# Nanobody substitutions against a putative pyridoxamine 5'-phosphate oxidase-related protein

This site asks a binder to cover aromatic and aliphatic side chains while accommodating both acidic and basic groups nearby. The target is a bacterial FMN-binding protein, putatively related to pyridoxamine 5'-phosphate oxidase, and the binder is a nanobody. All structures and binding changes here are computational predictions, not measurements.

Target sequence: MDLTDALTWAAKRKHGVLITIRSDGRPQSSDIVYGIRDGLFEISVTNGRAKTANMRRDPRVVLHLTDPATWSYVSFDARAELSESTKRAGDATSDLMVDYYAAVAGEPHPDLGEYRQAMADEGRLLVRLTPTGAVGQVH

Starting nanobody: QVQLQESGGGLVQAGGSLRLSCAASGNTARIIFMGWYRQAPGKEREFVAGIGVGRTDYADSVKGRFTISRDNAKNTVYLQMNSLKPEDTAVYYCAARGIDEIYPYWGQGTQVTVSS

In silico complex, binder last:
Amino acid sequence: MDLTDALTWAAKRKHGVLITIRSDGRPQSSDIVYGIRDGLFEISVTNGRAKTANMRRDPRVVLHLTDPATWSYVSFDARAELSESTKRAGDATSDLMVDYYAAVAGEPHPDLGEYRQAMADEGRLLVRLTPTGAVGQVH
Amino acid sequence: QVQLQESGGGLVQAGGSLRLSCAASGNTARIIFMGWYRQAPGKEREFVAGIGVGRTDYADSVKGRFTISRDNAKNTVYLQMNSLKPEDTAVYYCAARGIDEIYPYWGQGTQVTVSS
């Protein structure tokens, strides 16, 4: 499947199943919300989640999108890159998280200072998935 | 985490009104949706009303009778329920969903009982 066409279809959606690799080689699936910027998938995570630990160890992932209403699906092979955790409001990661909010919500957060502080309080970080291939069927 | 606390439920005669409140606490800055669901005994939980980014939605069964509103400064949503009917009897649950989460946080629920 053409990767550009797959990404155009995916840009109309926000939910998918992320598949990461456990230390024993078993796949682990997680429901996630994503944004797309510059041809990359973006997800917000914390360090305490299994998917985060899996991606730090092995960056190979699959992102699977299903749309039963149109009998459509796309499965992306991708490589994960993780930011540093947000350590304080105003750090570089808090900037990434502000931009992530705007991309997913369609408008900026109404109180950026509050949002940046919340990212620091939770130690949130951004994962970027670089898609390298796609298989699927879209209608 | 986010915690939700409902209030304002009770017993009311048909045709009456109630106002429900739901206050969110914890890390509320990620919330992009707050709303109300209800569940009558033996039935599935169903959507009632919700406020998201730039959008307010109602179930068909409550349109024109119920009004949802939000006070962002207090992280609180309200459900004004007018012209109540016995079929509105249910436990009403507040729900909130963060920007990066598929599944909502749920409150404990508040009972609304509409007598004939």

Numbering is sequential along each chain, not by an antibody scheme. Substitutions are always in the binder, and each variant is compared with the parent, the best design so far.

## 1. Gly52Val

Model output for Gly52Val: essentially unaltered binding. Neither residue makes a steady target contact from this CDR2 position, and binder Ile32 merely trades target Tyr101 for Ala105. The starting design remains the parent.

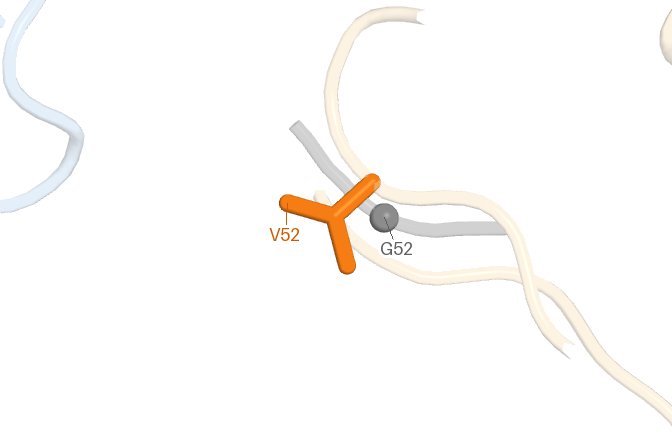
Gly52Val, with no target residue close enough to draw; close-ups show old side chains in gray, new ones in orange and target residues in blue. Here and below, any dashes link polar atoms that lie close in one sampled model; some don't hold up in repeat predictions, and the text doesn't count them.

## 2. Ile102Glu

Following Ile102Glu, the nanobody is predicted to bind far more weakly. In CDR3, the isoleucine lies against target His15, Asp31 and Ile32. The variant has no reliable pose, but replacing a hydrophobic side chain with a carboxylate beside an aspartate is a plausible cause. The substitution is dropped.

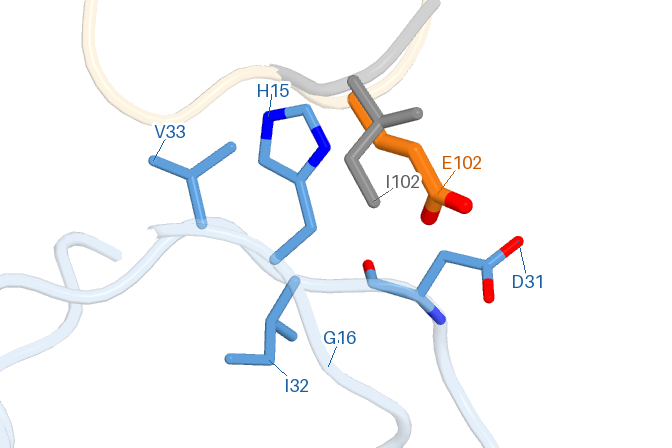
Ile102Glu laid onto the parent's pose, with target His15, Asp31, Ile32 and Val33.

## 3. Gly52Val + Gly54Arg + Arg97Glu

Our model estimates that Gly52Val + Gly54Arg + Arg97Glu boosts binding. Where the glycines had no steady contacts, Val52 now rests on target Ala105, and Arg54 forms a salt bridge and a backbone hydrogen bond with target Glu107. In CDR3, Arg97 only grazed target His15, whereas Glu97 pairs with target Lys14.

Gly52Val alone was neutral, so the complementary charges probably contribute, though neither is isolated. This variant becomes the parent.

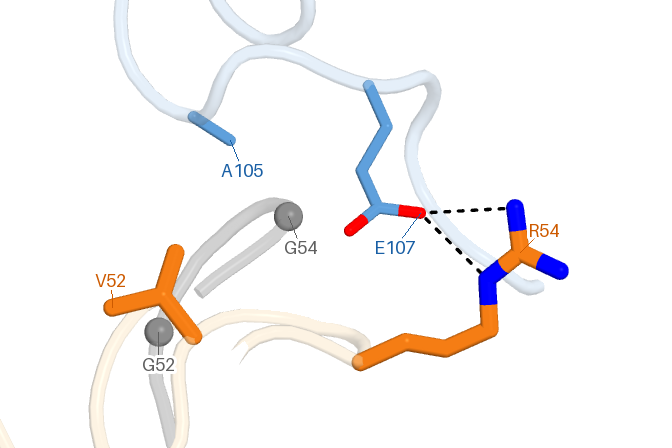
Gly54Arg and Gly52Val near target Ala105 and Glu107, with the old binder laid onto the new pose.

## 4. Val53Lys + Glu101Tyr + Ile102Asn

Model output for Val53Lys + Glu101Tyr + Ile102Asn: severely impaired binding. In the parent, Val53 contacts target Tyr101 and Glu107, Glu101 brushes target Val33, and Ile102 covers target His15 and Asp31. No dependable pose emerges. Making position 102 polar may be costly, but the effects cannot be separated. The parent stays.

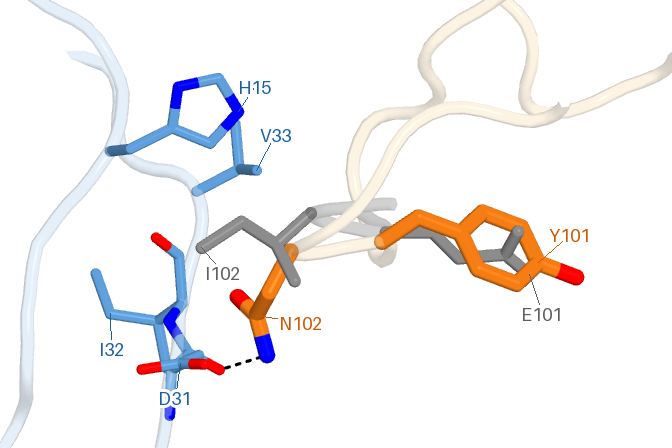
Ile102Asn and Glu101Tyr, with target His15, Asp31, Ile32 and Val33.

## 5. Val52Leu + Ile102Pro

With Val52Leu + Ile102Pro, predicted binding is weaker. Leu52 loses the valine's contact with target Ala105, while Pro102 keeps target Asp31 but exchanges His15 for Val33. Binder Ile31 also loses its backbone hydrogen bond to target Tyr101. Both replacements are nonpolar, which suggests a problem of shape. Neither is kept.

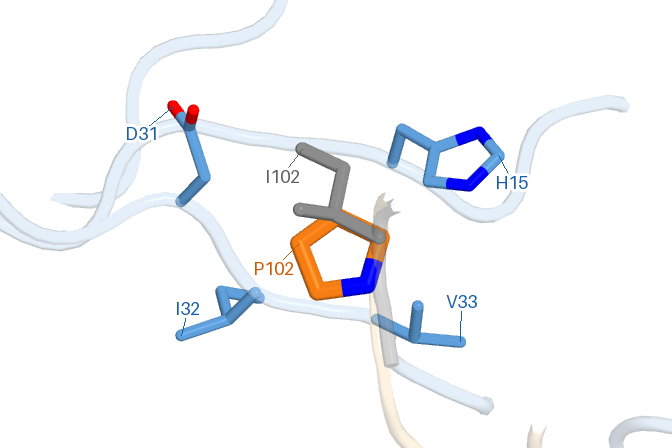
Ile102Pro, with target His15, Asp31, Ile32 and Val33.

## 6. Ile102Gly + Tyr103Phe

Our model estimates that Ile102Gly + Tyr103Phe greatly diminishes binding. Glycine has no side chain to cover target His15 and Asp31, and phenylalanine lacks the hydroxyl for the tyrosine's hydrogen bond to that aspartate. Binder Asp100 also leaves target Ser44. CDR3 appears to lose its hold on the strands, and the parent is retained.

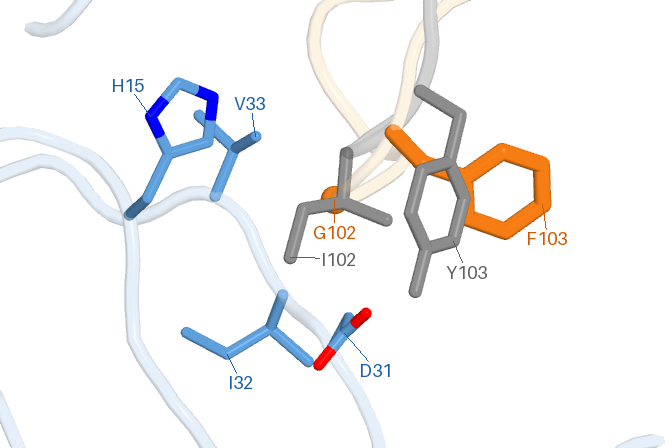
Ile102Gly and Tyr103Phe, with target His15, Asp31, Ile32 and Val33.

## 7. Ile32Ser + Ile99Val

Model output for Ile32Ser + Ile99Val: improved binding. In CDR1, Ser32 keeps target Tyr101 but gives up Val104 and Ala105. In CDR3, Val99 keeps target Tyr101 and Val104, while target Tyr100 now meets binder Asp100 instead.

Smaller side chains may seat better against this helix, though the contacts do not establish why. The gain comes despite binder Glu97 losing its salt bridge to target Lys14. Both substitutions enter the parent.

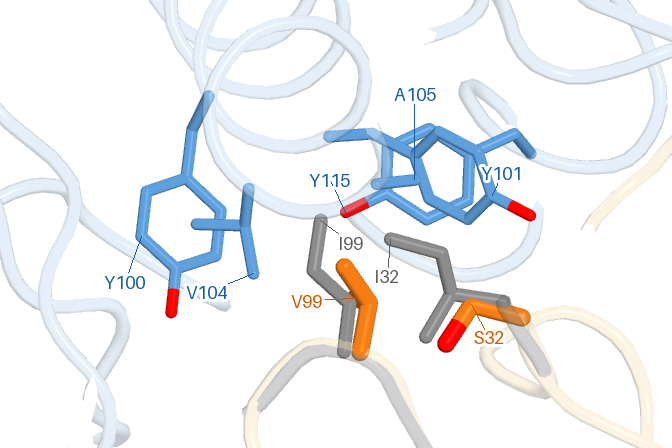
Ile99Val and Ile32Ser, with target Tyr100, Tyr101, Val104 and Ala105.

## 8. Pro104Glu

Following Pro104Glu, the nanobody is expected to bind more weakly. Neither residue has a steady target contact, but binder Asp100 loses its hydrogen bond to target Ser44. Proline restricts the backbone and may help shape CDR3, so the effect could be indirect. Pro104 stays.

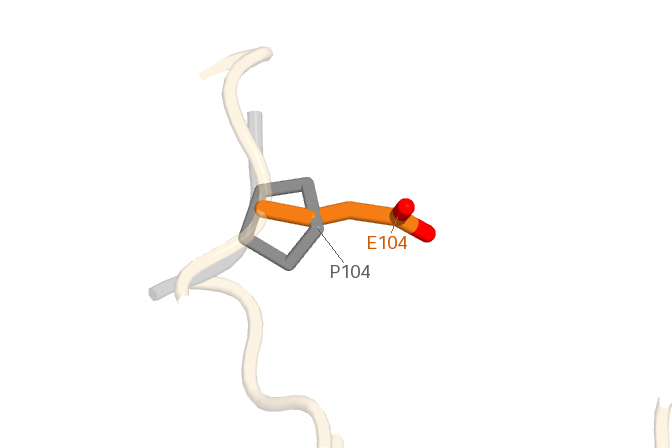
Pro104Glu, with no target residue close enough to draw.

## 9. Arg30Glu

Our model estimates that Arg30Glu sharply diminishes binding. This CDR1 arginine lies along target Met119, Glu122 and Arg124, forming a salt bridge with Glu122. Glutamate pairs with target Arg124 instead, but faces the like charge of Glu122 and retains packing only with Met119.

Binder Asp100, already paired with target Arg124, loses target Ser44 and Tyr100. A second acid seems to unsettle this charged cluster. Arg30 stays.

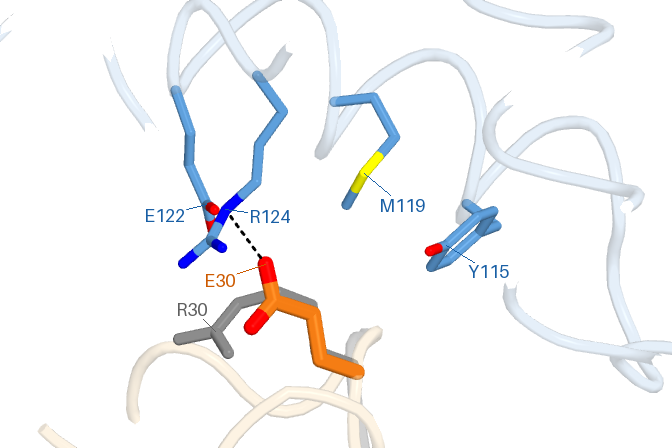
Arg30Glu, with target Tyr115, Met119, Glu122 and Arg124.

## 10. Val53Gly + Ile102Ala + Pro104Glu

Model output for Val53Gly + Ile102Ala + Pro104Glu: heavily impaired binding. Gly53 leaves target Tyr101 and hardly reaches Glu107. Ala102 touches target Asp31 and Ile32 but misses His15, and Glu104 has no steady partner. The drop exceeds that for Pro104Glu alone, so the shortened side chains probably add a cost. None is kept.

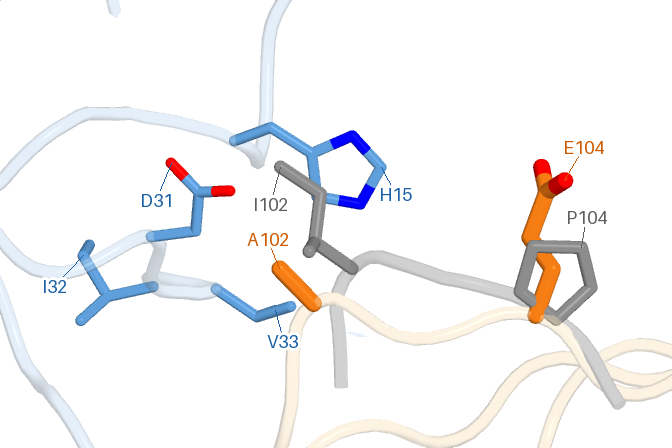
Ile102Ala and Pro104Glu, with target His15, Asp31, Ile32 and Val33.

## 11. Val53Gly + Asp57Asn

After Val53Gly + Asp57Asn, the nanobody is predicted to bind about as strongly as before. Gly53 again gives up packing against target Tyr101 and Glu107, while position 57, also in CDR2, has no steady contact in either form. This points toward Ile102Ala as the extra cost in variant 10. The parent is unchanged.

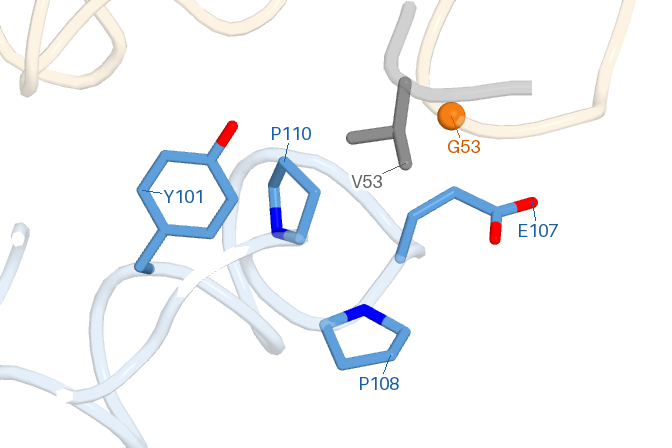
Val53Gly, with target Tyr101, Glu107, Pro108 and Pro110.

## 12. Val52Ala + Ile102Leu

Our model estimates that Val52Ala + Ile102Leu diminishes binding. Ala52 no longer reaches target Ala105, and binder Arg55 loses its hydrogen bond to that residue's backbone. Leu102 keeps the isoleucine's partners, target His15 and Asp31. The lost contacts implicate CDR2, although leucine's different branching may also matter. Both are dropped.

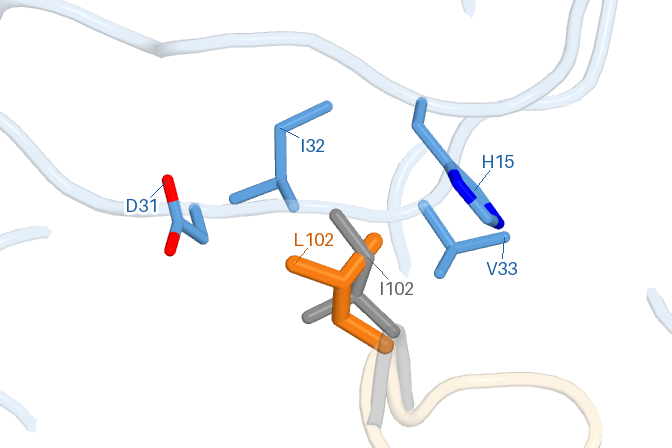
Ile102Leu, with target His15, Asp31, Ile32 and Val33.

## 13. Arg30His + Asp100Lys

Model output for Arg30His + Asp100Lys: greatly impaired binding. The parent's Arg30 pairs with target Glu122, and its Asp100 with target Arg124. Histidine is shorter and mostly neutral, while lysine would bring positive charge toward an arginine. Both salt bridges are probably lost, though no trustworthy pose is available to check. The parent stays.

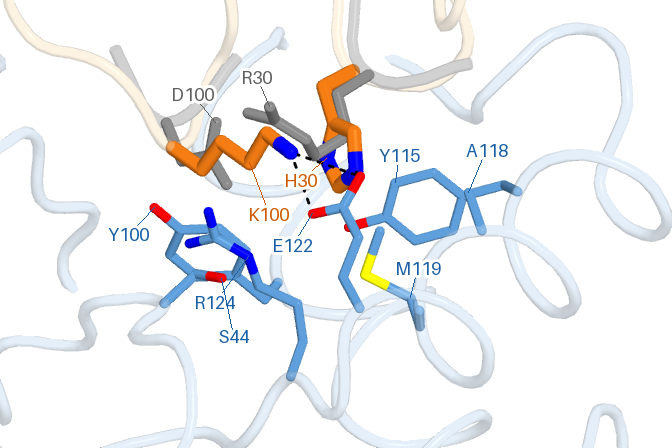
Arg30His and Asp100Lys, with target Ser44, Tyr100, Met119, Glu122 and Arg124.

## 14. Val53Gly

With Val53Gly alone, predicted binding is about as strong as before. The valine's packing against target Tyr101 and Glu107 shrinks to a glancing contact with Glu107, so that packing apparently contributes little overall. With no gain, Val53 is retained.

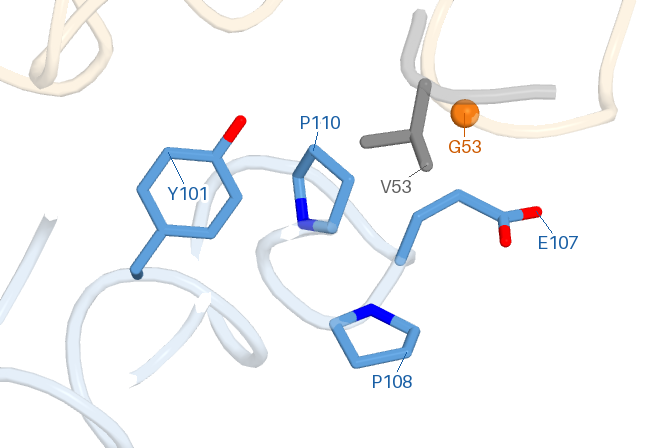
Val53Gly, with target Tyr101, Glu107, Pro108 and Pro110.

## 15. Ser32Phe + Arg55Asn

Our model estimates that Ser32Phe + Arg55Asn greatly diminishes binding. Phe32 keeps target Tyr101 and adds Ala105. In CDR2, Asn55 hydrogen-bonds to target Glu107, but lacks the arginine's salt bridge there and its hydrogen bond to the target Ala105 backbone. Binder Asp100 also leaves target Ser44. Lost charge, added bulk or both could be responsible. Neither substitution is kept.

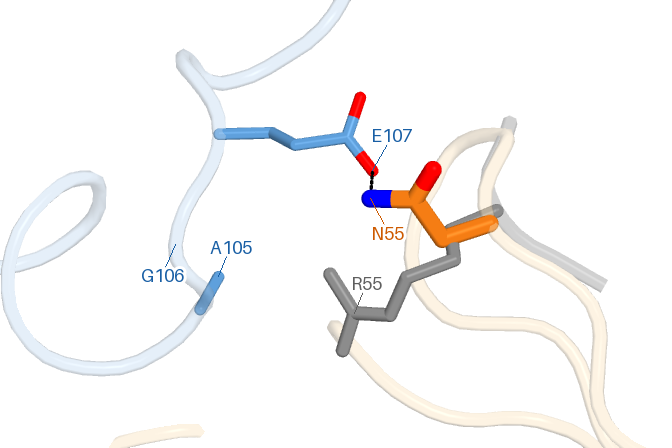
Arg55Asn, with target Ala105, Gly106 and Glu107.

## 16. Asn27Thr + Ile31Asn + Asp100Pro

Model output for Asn27Thr + Ile31Asn + Asp100Pro: severely impaired binding. In the parent's CDR1, Asn27 has no steady contact and the Ile31 backbone hydrogen-bonds to target Tyr101. Proline cannot reproduce Asp100's bonds to target Ser44 and Arg124, making it a likely culprit, but the pose is uncertain and nothing is isolated. The parent stands.

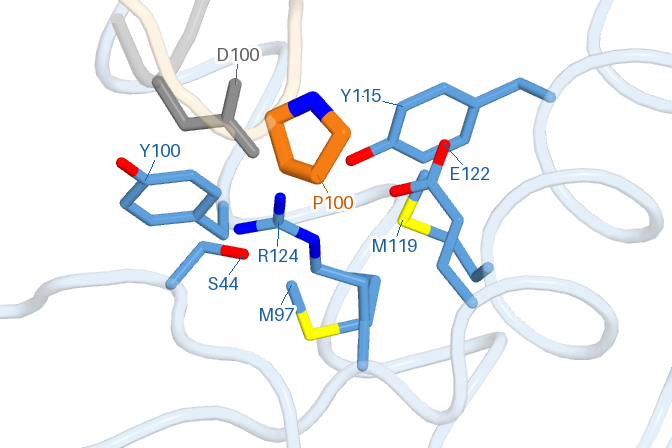
Asp100Pro, with target Ser44, Tyr100, Glu122 and Arg124.

## 17. Gly98Leu

Following Gly98Leu, the nanobody is predicted to bind more strongly. Neither residue has a steady target contact, so leucine may act by restricting CDR3's flexibility. Binder Val99 gains target Tyr100, and binder Arg54 regains its backbone hydrogen bond to target Glu107. Binder Asp100 loses its hydrogen bond to target Ser44, so that loss alone is unlikely to explain earlier declines. This variant becomes the parent.

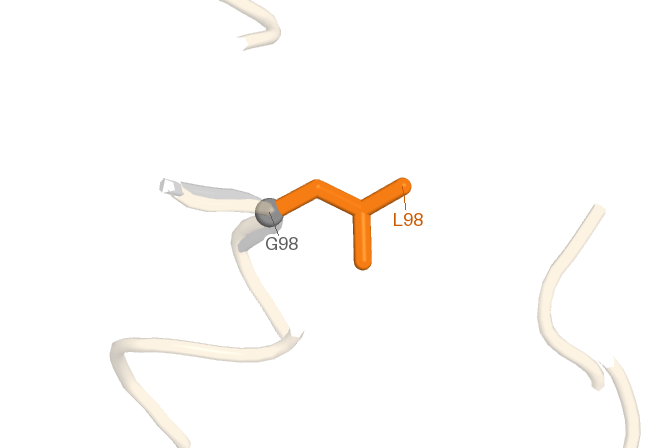
Gly98Leu, with no target residue close enough to draw.

## 18. Val53Gly + Tyr103Arg

Our model estimates that Val53Gly + Tyr103Arg leaves binding about unchanged. Gly53 gives up packing against target Glu107 and Pro110, and Arg103 has no steady contact where tyrosine hydrogen-bonded to target Asp31. That bond seems dispensable here, pointing toward Ile102Gly as the larger problem in variant 6. The parent is retained.

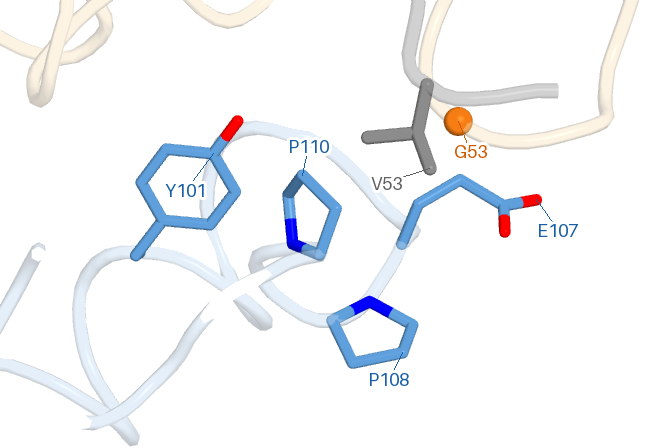
Val53Gly, with target Tyr101, Glu107, Pro108 and Pro110.

## The resulting design

The best design is variant 17, carrying Ile32Ser + Gly52Val + Gly54Arg + Arg97Glu + Gly98Leu + Ile99Val. It has a confidently modelled interface and is predicted to bind far better than the starting nanobody.

Final sequence: QVQLQESGGGLVQAGGSLRLSCAASGNTARISFMGWYRQAPGKEREFVAGIVVRRTDYADSVKGRFTISRDNAKNTVYLQMNSLKPEDTAVYYCAAELVDEIYPYWGQGTQVTVSS

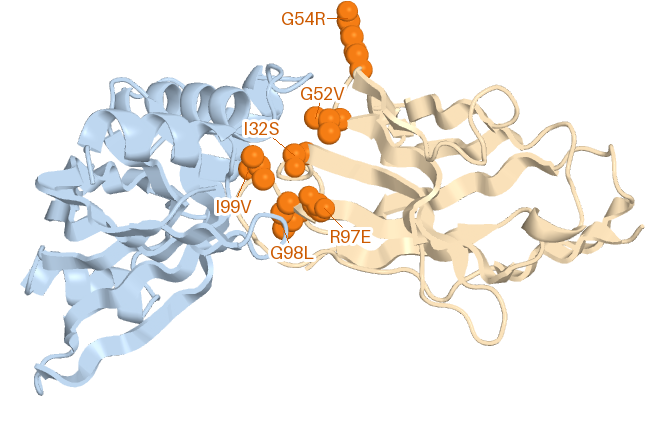
The final complex, with the target in pale blue, the binder in pale orange and side chains that differ from the start as orange spheres.

## What this target wants

The predictions favor complementary charges: binder Arg30 against target Glu122, binder Asp100 against target Arg124, and binder Arg55 and Arg54 near target Glu107. Only position 30 is tested alone.

They also favor a hydrophobic isoleucine at binder position 102, over target His15 and Asp31. Every variant replacing it fares worse, though most carry other substitutions. Against the target helix spanning Tyr100 to Ala105, the preferred binder set is compact: Ser32, Val52 and Val99. Binder Leu98 and Pro104 appear to help indirectly, while positions 53 and 103 tolerate the loss of their contacts.

The modelled results argue against an acid at binder position 30 or 104, a polar or tiny residue at 102, and giving up the charges at 55 and 100.